# Fitting a nanobody to a universal stress protein

The starting design is a nanobody (VHH) modelled against a universal stress protein from Pseudomonadota.

Target: MFKNVLLAVDLNHDASWKKALPVAIANCKSTGARLHVVMVMPDFGMTIVATQFPKDFAKKLRDETERHLKEFVDKHVTPAIDAKYAVLAGGTVYELILRYAEQHSIDLIIMAAYRPDFKTFLLGPNAERVARHAKASVLVVRE

Starting nanobody: DVQLVESGGGLVQPGGSLRLSCAASESTFNSDMQAWYRQGPGEQRELVAVIIFGRITDYADSVKGRFTISRDNAKNMVYLLMSNLRPEDTAVYYCNRDGTGPWGQGTQVTVSS

The predicted pose of the binder on its target:
């Protein structure tokens, strides 16, 4: 049975979690697993605009993203599940997910095959890369 | 890249108000950042206001409390509501995703008695 489940979300795009979240919740309820809801921050640090922002803006952005993720978890995840949340930054999406999964002994990664502009069965690049390189089991939820 | 078209500028008296508009395509609407910049006579272009994910806002100190950036998701529009305008707010105002070119023609705001 899985003990630590990771759900990757992008709260700015509902397709990343609309079907995947119920799957993660059902899995954790049936097994008693801990749920880690993670979101990767967009990388703003390499643009000219990012270097012109006040230093406290990066912190404000991170704090507001974390608050948004907490509200999402509070709203959508039953208190019966031991849920954690984390905002990941400082790398590519799939690498950050894999690193978090190793650091937290994740044994199941759940993510959407997120391709909002395509009507195909192809996996999103991040879901494909995670499935290829993860030590954990990977469940890709199609939309 | 995505075409952004600024409008709503004009001549206004000190203390007055204007609302600037930026029409954005659907792909710009899905971007994580929209911003307003301005460039006064002989000055460098400066960031005025930013909105991220359609909800996280920040402002230059010189306009904080007087300007409000907002986004209308249904219309793919970004707005800058400017209140209590001062002569030093006179500039060409531009919208841009991340401060990189190319820039549009902008919209002129002139605050003069």
């Amino acid at each position: 049975m899985f003990k630590n489940v990771l759900l990757a979300v992008d709260l700015n795009h509902d397709a990343s979690w609309k079907k995947a979240l119920p799957v993660a919740i059902a899995n954790c309820k049936s097994t008693g697993a801990r749920l880690h809801v993670v979101m990767v921050m967009p990388d703003f640090g390499m643009t000219i605009v990012a270097t012109q922002f006040p230093k406290d803006f990066a912190k404000k952005l991170r704090d507001e993203t974390e608050r948004h993720l907490k509200e999402f978890v509070d709203k959508h995840v039953t208190p019966a599940i031991d849920a954690k949340y984390a905002v990941l930054a400082g790398g590519t999406v799939y690498e950050l997910i894999l690193r978090y999964a190793e650091q937290h002994s994740i044994d199941l990664i759940i993510m959407a095959a997120y391709r909002p502009d395509f009507k195909t069965f192809l996996l999103g690049p991040n879901a494909e890369r995670v499935a290829r390189h993860a030590k954990a089991s990977v469940l890709v939820v199609r939309e | 890249d995505v075409q952004l078209v600024e409008s709503g500028g004009g001549l206004v008296q000190p203390g007055g108000s204007l609302r600037l508009s930026c029409a954005a395509s659907e792909s710009t609407f899905n971007s994580d950042m929209q911003a307003w910049y301005r460039q006064g006579p002989g000055e460098q272009r400066e960031l005025v206001a930013v909105i991220i994910f359609g909800r996280i806002t920040d402002y230059a100190d010189s306009v904080k409390g007087r300007f409000t950036i907002s986004r209308d998701n249904a219309k793919n529009m970004v707005y800058l509501l400017m209140s209590n305008l001062r002569p030093e707010d006179t500039a060409v105002y531009y919208c841009n995703r991340d401060g990189t070119g190319p820039w549009g023609q902008g919209t002129q705001v002139t605050v003069s008695s």

Numbering runs sequentially along each chain, not by an antibody scheme. All structures and binding effects here are computed, and none has been tested experimentally.

The nanobody's CDR2 loop lies against a target helix bearing F57, K60, L61, E64 and H68, while CDR1 touches target loop residues P42 and F44. Each trial makes its replacements in the nanobody's best version so far, the current lead.

## CDR2 and the helix

Problem: Binder R55 packs against and hydrogen-bonds to target H68, and binder I56 touches target E64. Is the R55W, I56T variant a stronger or weaker binder?

Solution: Stronger, by prediction, and it becomes the current lead. W55 contacts target L11, M39, E64, T65 and H68 and hydrogen-bonds to T65. T56 touches target F57, K60 and L61 and hydrogen-bonds to E64. Either could contribute, since both pair nonpolar surface with a hydrogen-bond donor.

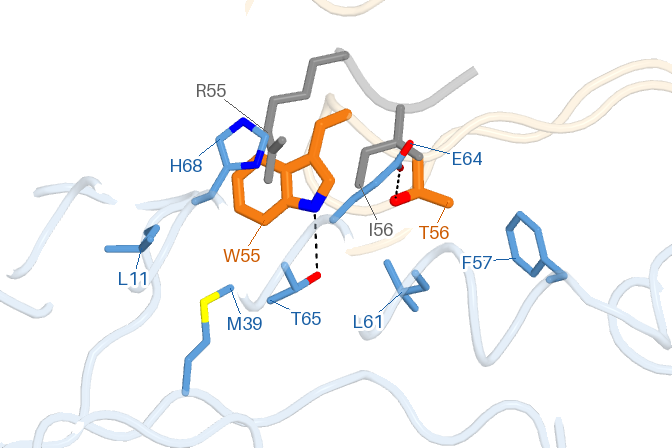
R55W and I56T near target M39, E64, T65 and H68, with old side chains gray, new ones orange and target residues blue. Dashes in these pictures mark polar contacts in a single prediction; the description keeps to bonds found in a majority of the models.

Problem: Binder F53 nestles among target M39, M41, P42 and L61, W55 reaches L11 and M39, and T57's backbone bonds to K60. Do F53Y, W55F and T57D improve affinity?

Solution: No, predicted affinity is poorer, so the lead stays. Y53 bonds to target V40's backbone and D57 forms a salt bridge with K60. F55, however, loses L11, M39 and the T65 hydrogen bond, which may outweigh those gains.

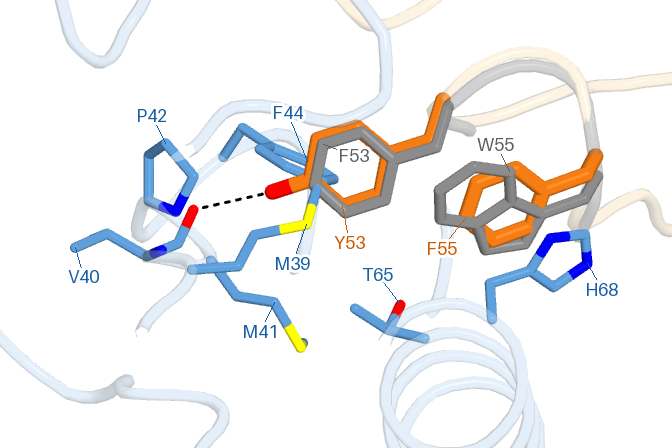
F53Y and W55F beside target M39, V40, T65 and H68.

## CDR1, CDR2 and the neighboring target loops

Problem: Binder T28 hydrogen-bonds to the backbone of target P116, and binder N30 rests against that proline. What should T28F and N30L do?

Solution: They are expected to have little effect and are not kept. F28 finds no stable partner, while L30 touches target D117 and makes a backbone bond to H13. The P116 contacts seem exchangeable.

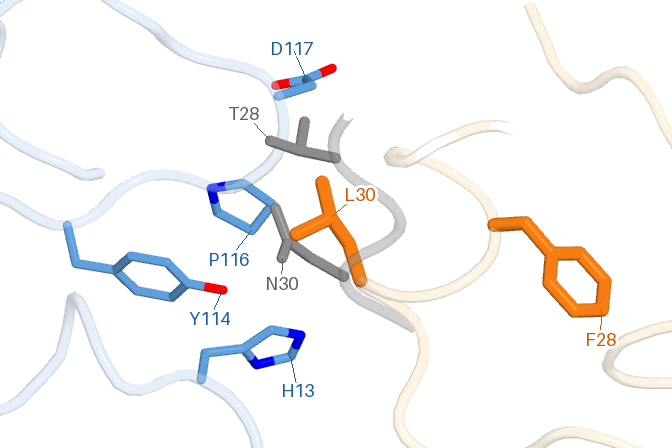
T28F and N30L near target H13, P116 and D117.

Problem: Binder F29 grazes target H13, and T56 hydrogen-bonds to target E64. Do F29S and T56I leave binding intact?

Solution: They change predicted binding for the worse. S29 gains a backbone bond to target H13, but I56 has no hydroxyl to offer E64, and binder F53 and W55 also lose some packing. The missing hydroxyl is a plausible cause.

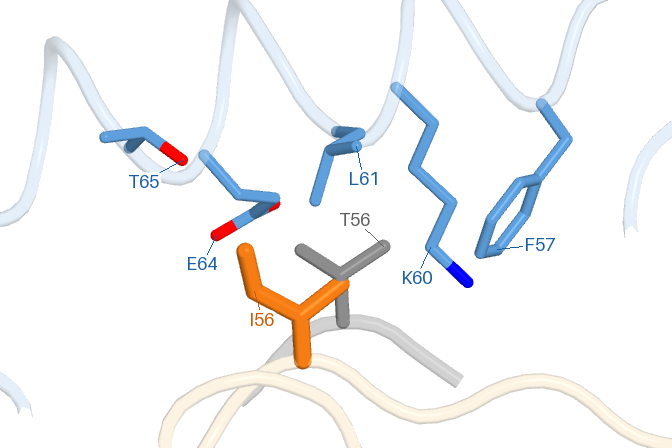
T56I beside target F57, K60, L61 and E64.

Problem: Binder N30 touches target P116, I52 meets F44, F57 and L61, and F53 sits by M39 and P42. What is the net effect of N30L, I52F and F53V?

Solution: A large predicted loss. The nanobody shifts, L30 loses contact, F52 meets target P42 and L61, and V53 retains only M39. Binder W55 also loses its T65 bond. More bulk at 52 with less at 53 may spoil the fit.

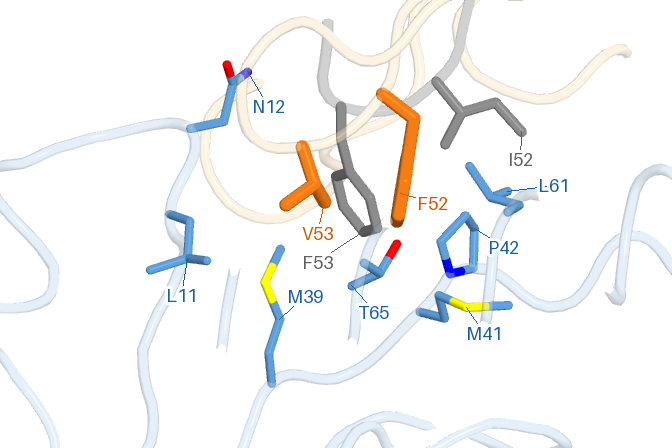
I52F and F53V among target M39, M41, P42 and L61.

Problem: Binder N30 touches target P116, while binder D32 rests on P42, near the like-charged D10. Are N30F and D32V affinity-enhancing, reducing or neutral?

Solution: Neutral in the model, so the lead stands. F30 makes no lasting contact, and V32 packs against target P42 and F44. Removing the likely repulsion brings no evident benefit in this pairing.

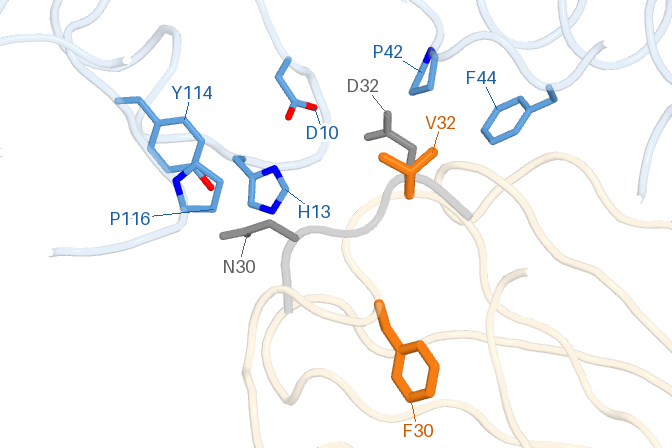
N30F and D32V near target D10, P42, F44 and P116.

Problem: Binder F53 lies against target M39, M41, P42 and L61, and D98 in CDR3 brushes target I48. Is the F53Y, D98T variant stronger or weaker?

Solution: Neither; it is predicted to bind equivalently and is set aside. Y53 preserves that packing and T98 still only skims I48. The site appears to tolerate an added hydroxyl.

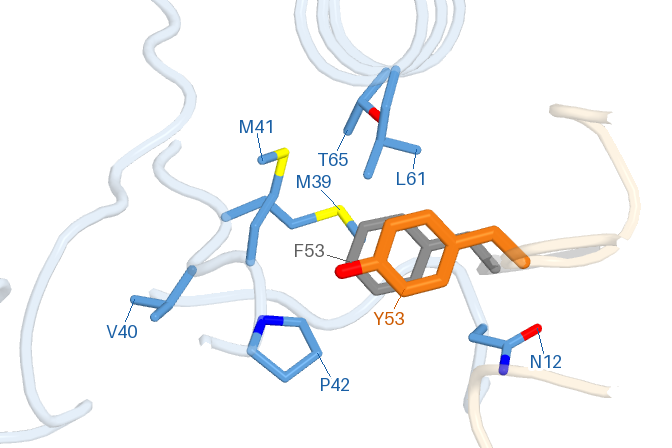
F53Y among target N12, M39, M41, P42 and L61.

Problem: Binder I52 contacts target F44, F57 and L61, while G54 hardly reaches target N12. Do I52V and G54R give better affinity?

Solution: Yes, predicted affinity improves, making this the current lead. V52 trades target F44 for P42. R54 hydrogen-bonds to target L11's backbone and both packs against and bonds to N12. Arginine's reach may help, though the smaller valine could matter too.

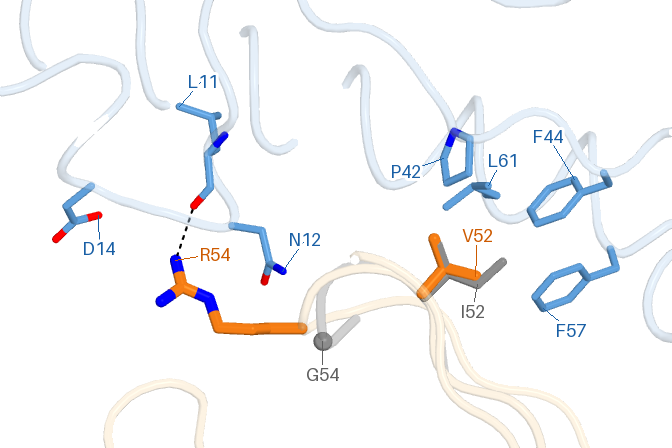
I52V and G54R near target L11, N12, P42, F57 and L61.

## The helix face and the pocket beside it

Problem: Binder T56 hydrogen-bonds to target E64, and binder D58 lies against target F53 and F57. What is expected from T56A and D58R?

Solution: Sharply diminished binding is predicted. A56 scarcely touches the helix, and binder T57 loses its backbone bond to target K60, although R58 adds contact with P54. Alanine is probably too small, and arginine's charge may sit poorly near K60.

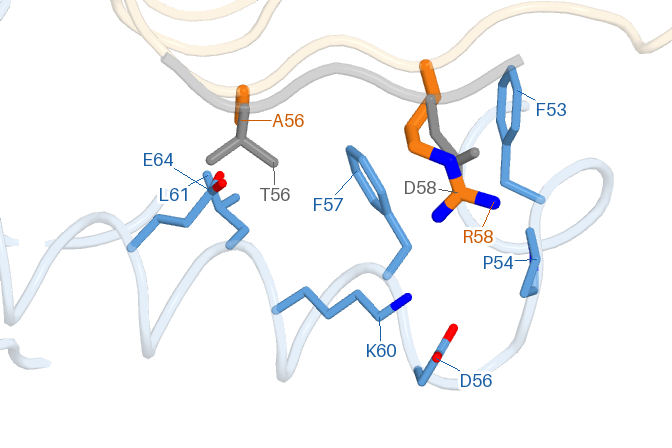
T56A and D58R along target F53, P54, F57, K60 and E64.

Problem: Binder W55 spans target L11, M39 and the helix, while D98 touches T47 and shares a backbone bond with I48. Do W55H and D98F leave binding intact?

Solution: No, modelled binding is far worse. The nanobody repositions, with H55 only grazing target E64 and F98 meeting F44. Histidine probably cannot fill tryptophan's space, though D98F may share the blame.

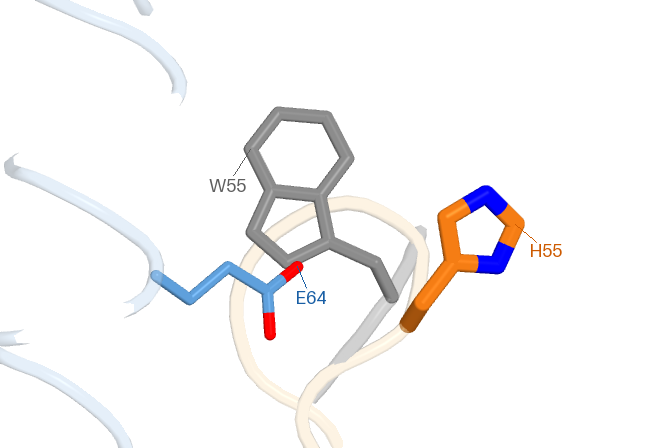
W55H near target E64, with the old binder laid onto the new pose.

Problem: Binder T28 touches target D117, and V52 fits against target P42, F57 and L61. What is the net effect of T28F and V52M?

Solution: A predicted net loss. F28 loses contact, while M52 keeps valine's partners and adds target F44. The contacts don't clearly explain this, but T28F appeared in a neutral trial earlier, which casts some suspicion on methionine.

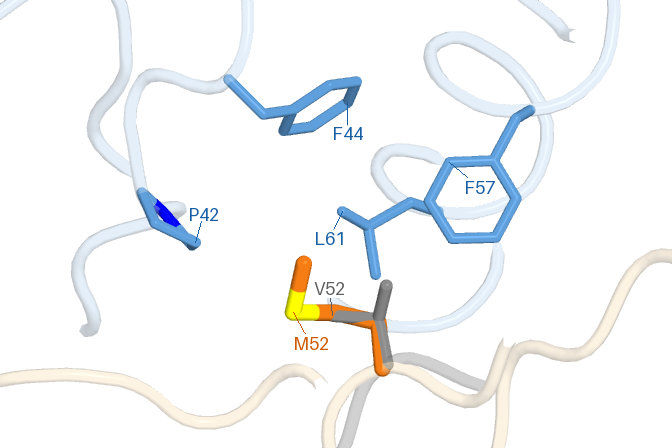
V52M among target P42, F44, F57 and L61.

Problem: Binder S27 has no steady partner, and F53 contacts target N12, M39, P42 and L61. How should S27D and F53L be classed?

Solution: As affinity-neutral by prediction, leaving the lead unchanged. D27 remains unengaged, while L53 keeps those contacts and adds target T65. An aromatic ring seems optional here.

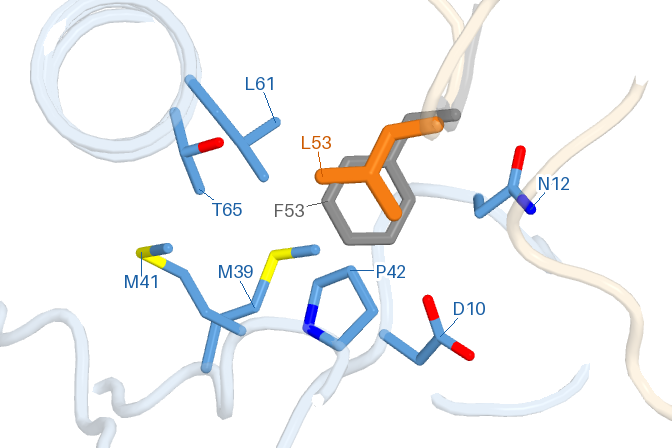
F53L among target N12, M39, P42, L61 and T65.

## From the end of CDR2 across to CDR1

Problem: Binder D58 rests on target F53 and F57, and binder Y59 skims target F53. Is the D58E, Y59Q variant stronger or weaker?

Solution: Neither, according to the model, and it is not kept. E58 adds a salt bridge to target K60, while Q59 stays peripheral. Water may compete with the new charge pair, limiting its value.

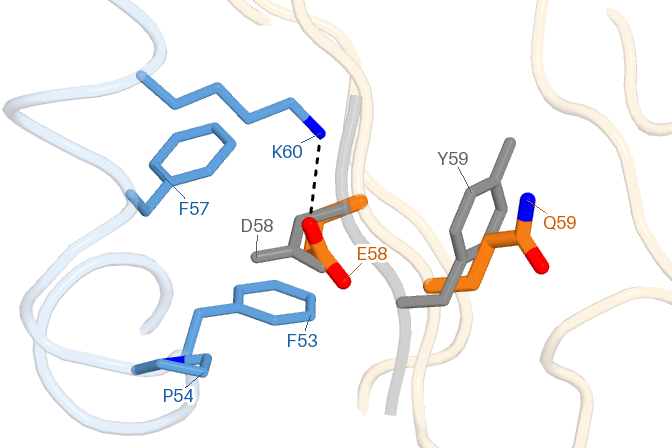
D58E and Y59Q near target F53, F57 and K60.

Problem: Binder T28 touches target D117, while T56 packs along the helix and bonds to target E64. Do T28I and T56V improve affinity?

Solution: No, computed affinity is poorer. I28 loses contact, and V56 preserves the packing without the hydrogen bond. Valine is nearly threonine's shape, so this points toward the hydroxyl, although T28I is not ruled out.

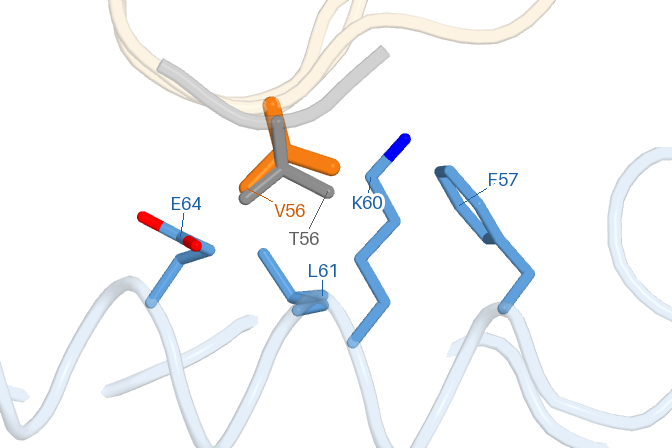
T56V against target F57, K60, L61 and E64.

Problem: Binder D32 touches target P42 near the like-charged D10, Q34 has no stable contact, and T57's backbone bonds to target K60. What should D32N, Q34L and T57I do?

Solution: They are expected to enhance binding, and all are kept. N32 hydrogen-bonds to target D10, N12 and H13, L34 stays unengaged, and I57 retains the backbone bond. Binder S27 and T28 now bond to H13, and F29 meets V40. Swapping repulsion for hydrogen bonds plausibly helps, but no trial isolates D32N.

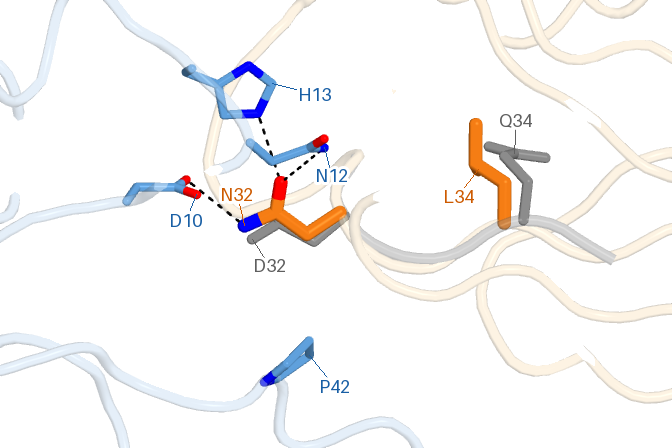
D32N and Q34L, shown with target D10, N12, H13 and P42.

## What this target wants

The best design carries D32N, Q34L, I52V, G54R, R55W, I56T and T57I. It is predicted to bind far better than the start, with a confidently modelled interface.

Final nanobody: DVQLVESGGGLVQPGGSLRLSCAASESTFNSNMLAWYRQGPGEQRELVAVIVFRWTIDYADSVKGRFTISRDNAKNMVYLLMSNLRPEDTAVYYCNRDGTGPWGQGTQVTVSS

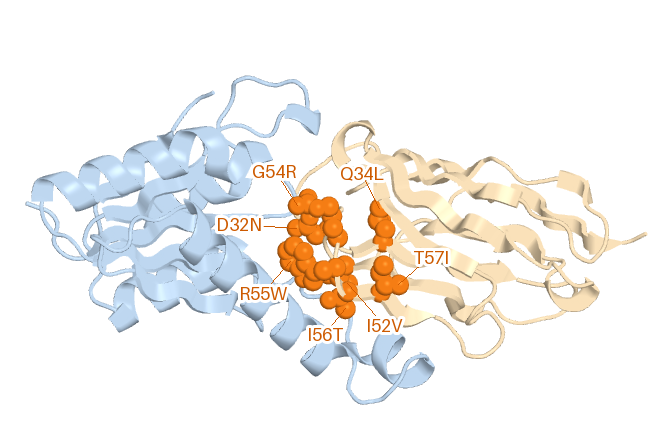
The final complex, with the target pale blue, the binder pale orange and side chains that differ from the start as orange spheres.

Because replacements came in groups, individual preferences are inferences. The predictions favor an interface carried by binder positions 52 to 56. They favor compact valine at 52 against target P42, F57 and L61, and a sizeable hydrophobic side chain at 53, where phenylalanine, tyrosine and leucine all appear acceptable. Tryptophan at 55 spans target L11, M39 and the helix, while threonine at 56 offers a hydroxyl to target E64.

Toward the target's polar D10 to H13 loop, the predictions favor hydrogen-bonding side chains: arginine at binder position 54 and neutral asparagine at 32.

They disfavor smaller rings at 55, losing the hydroxyl at 56, and phenylalanine or methionine at 52. Valine at 53 and arginine at 58 are also suspect. Neither added hydrophobic bulk at 28 and 30 nor salt bridges to target K60 came with a predicted gain.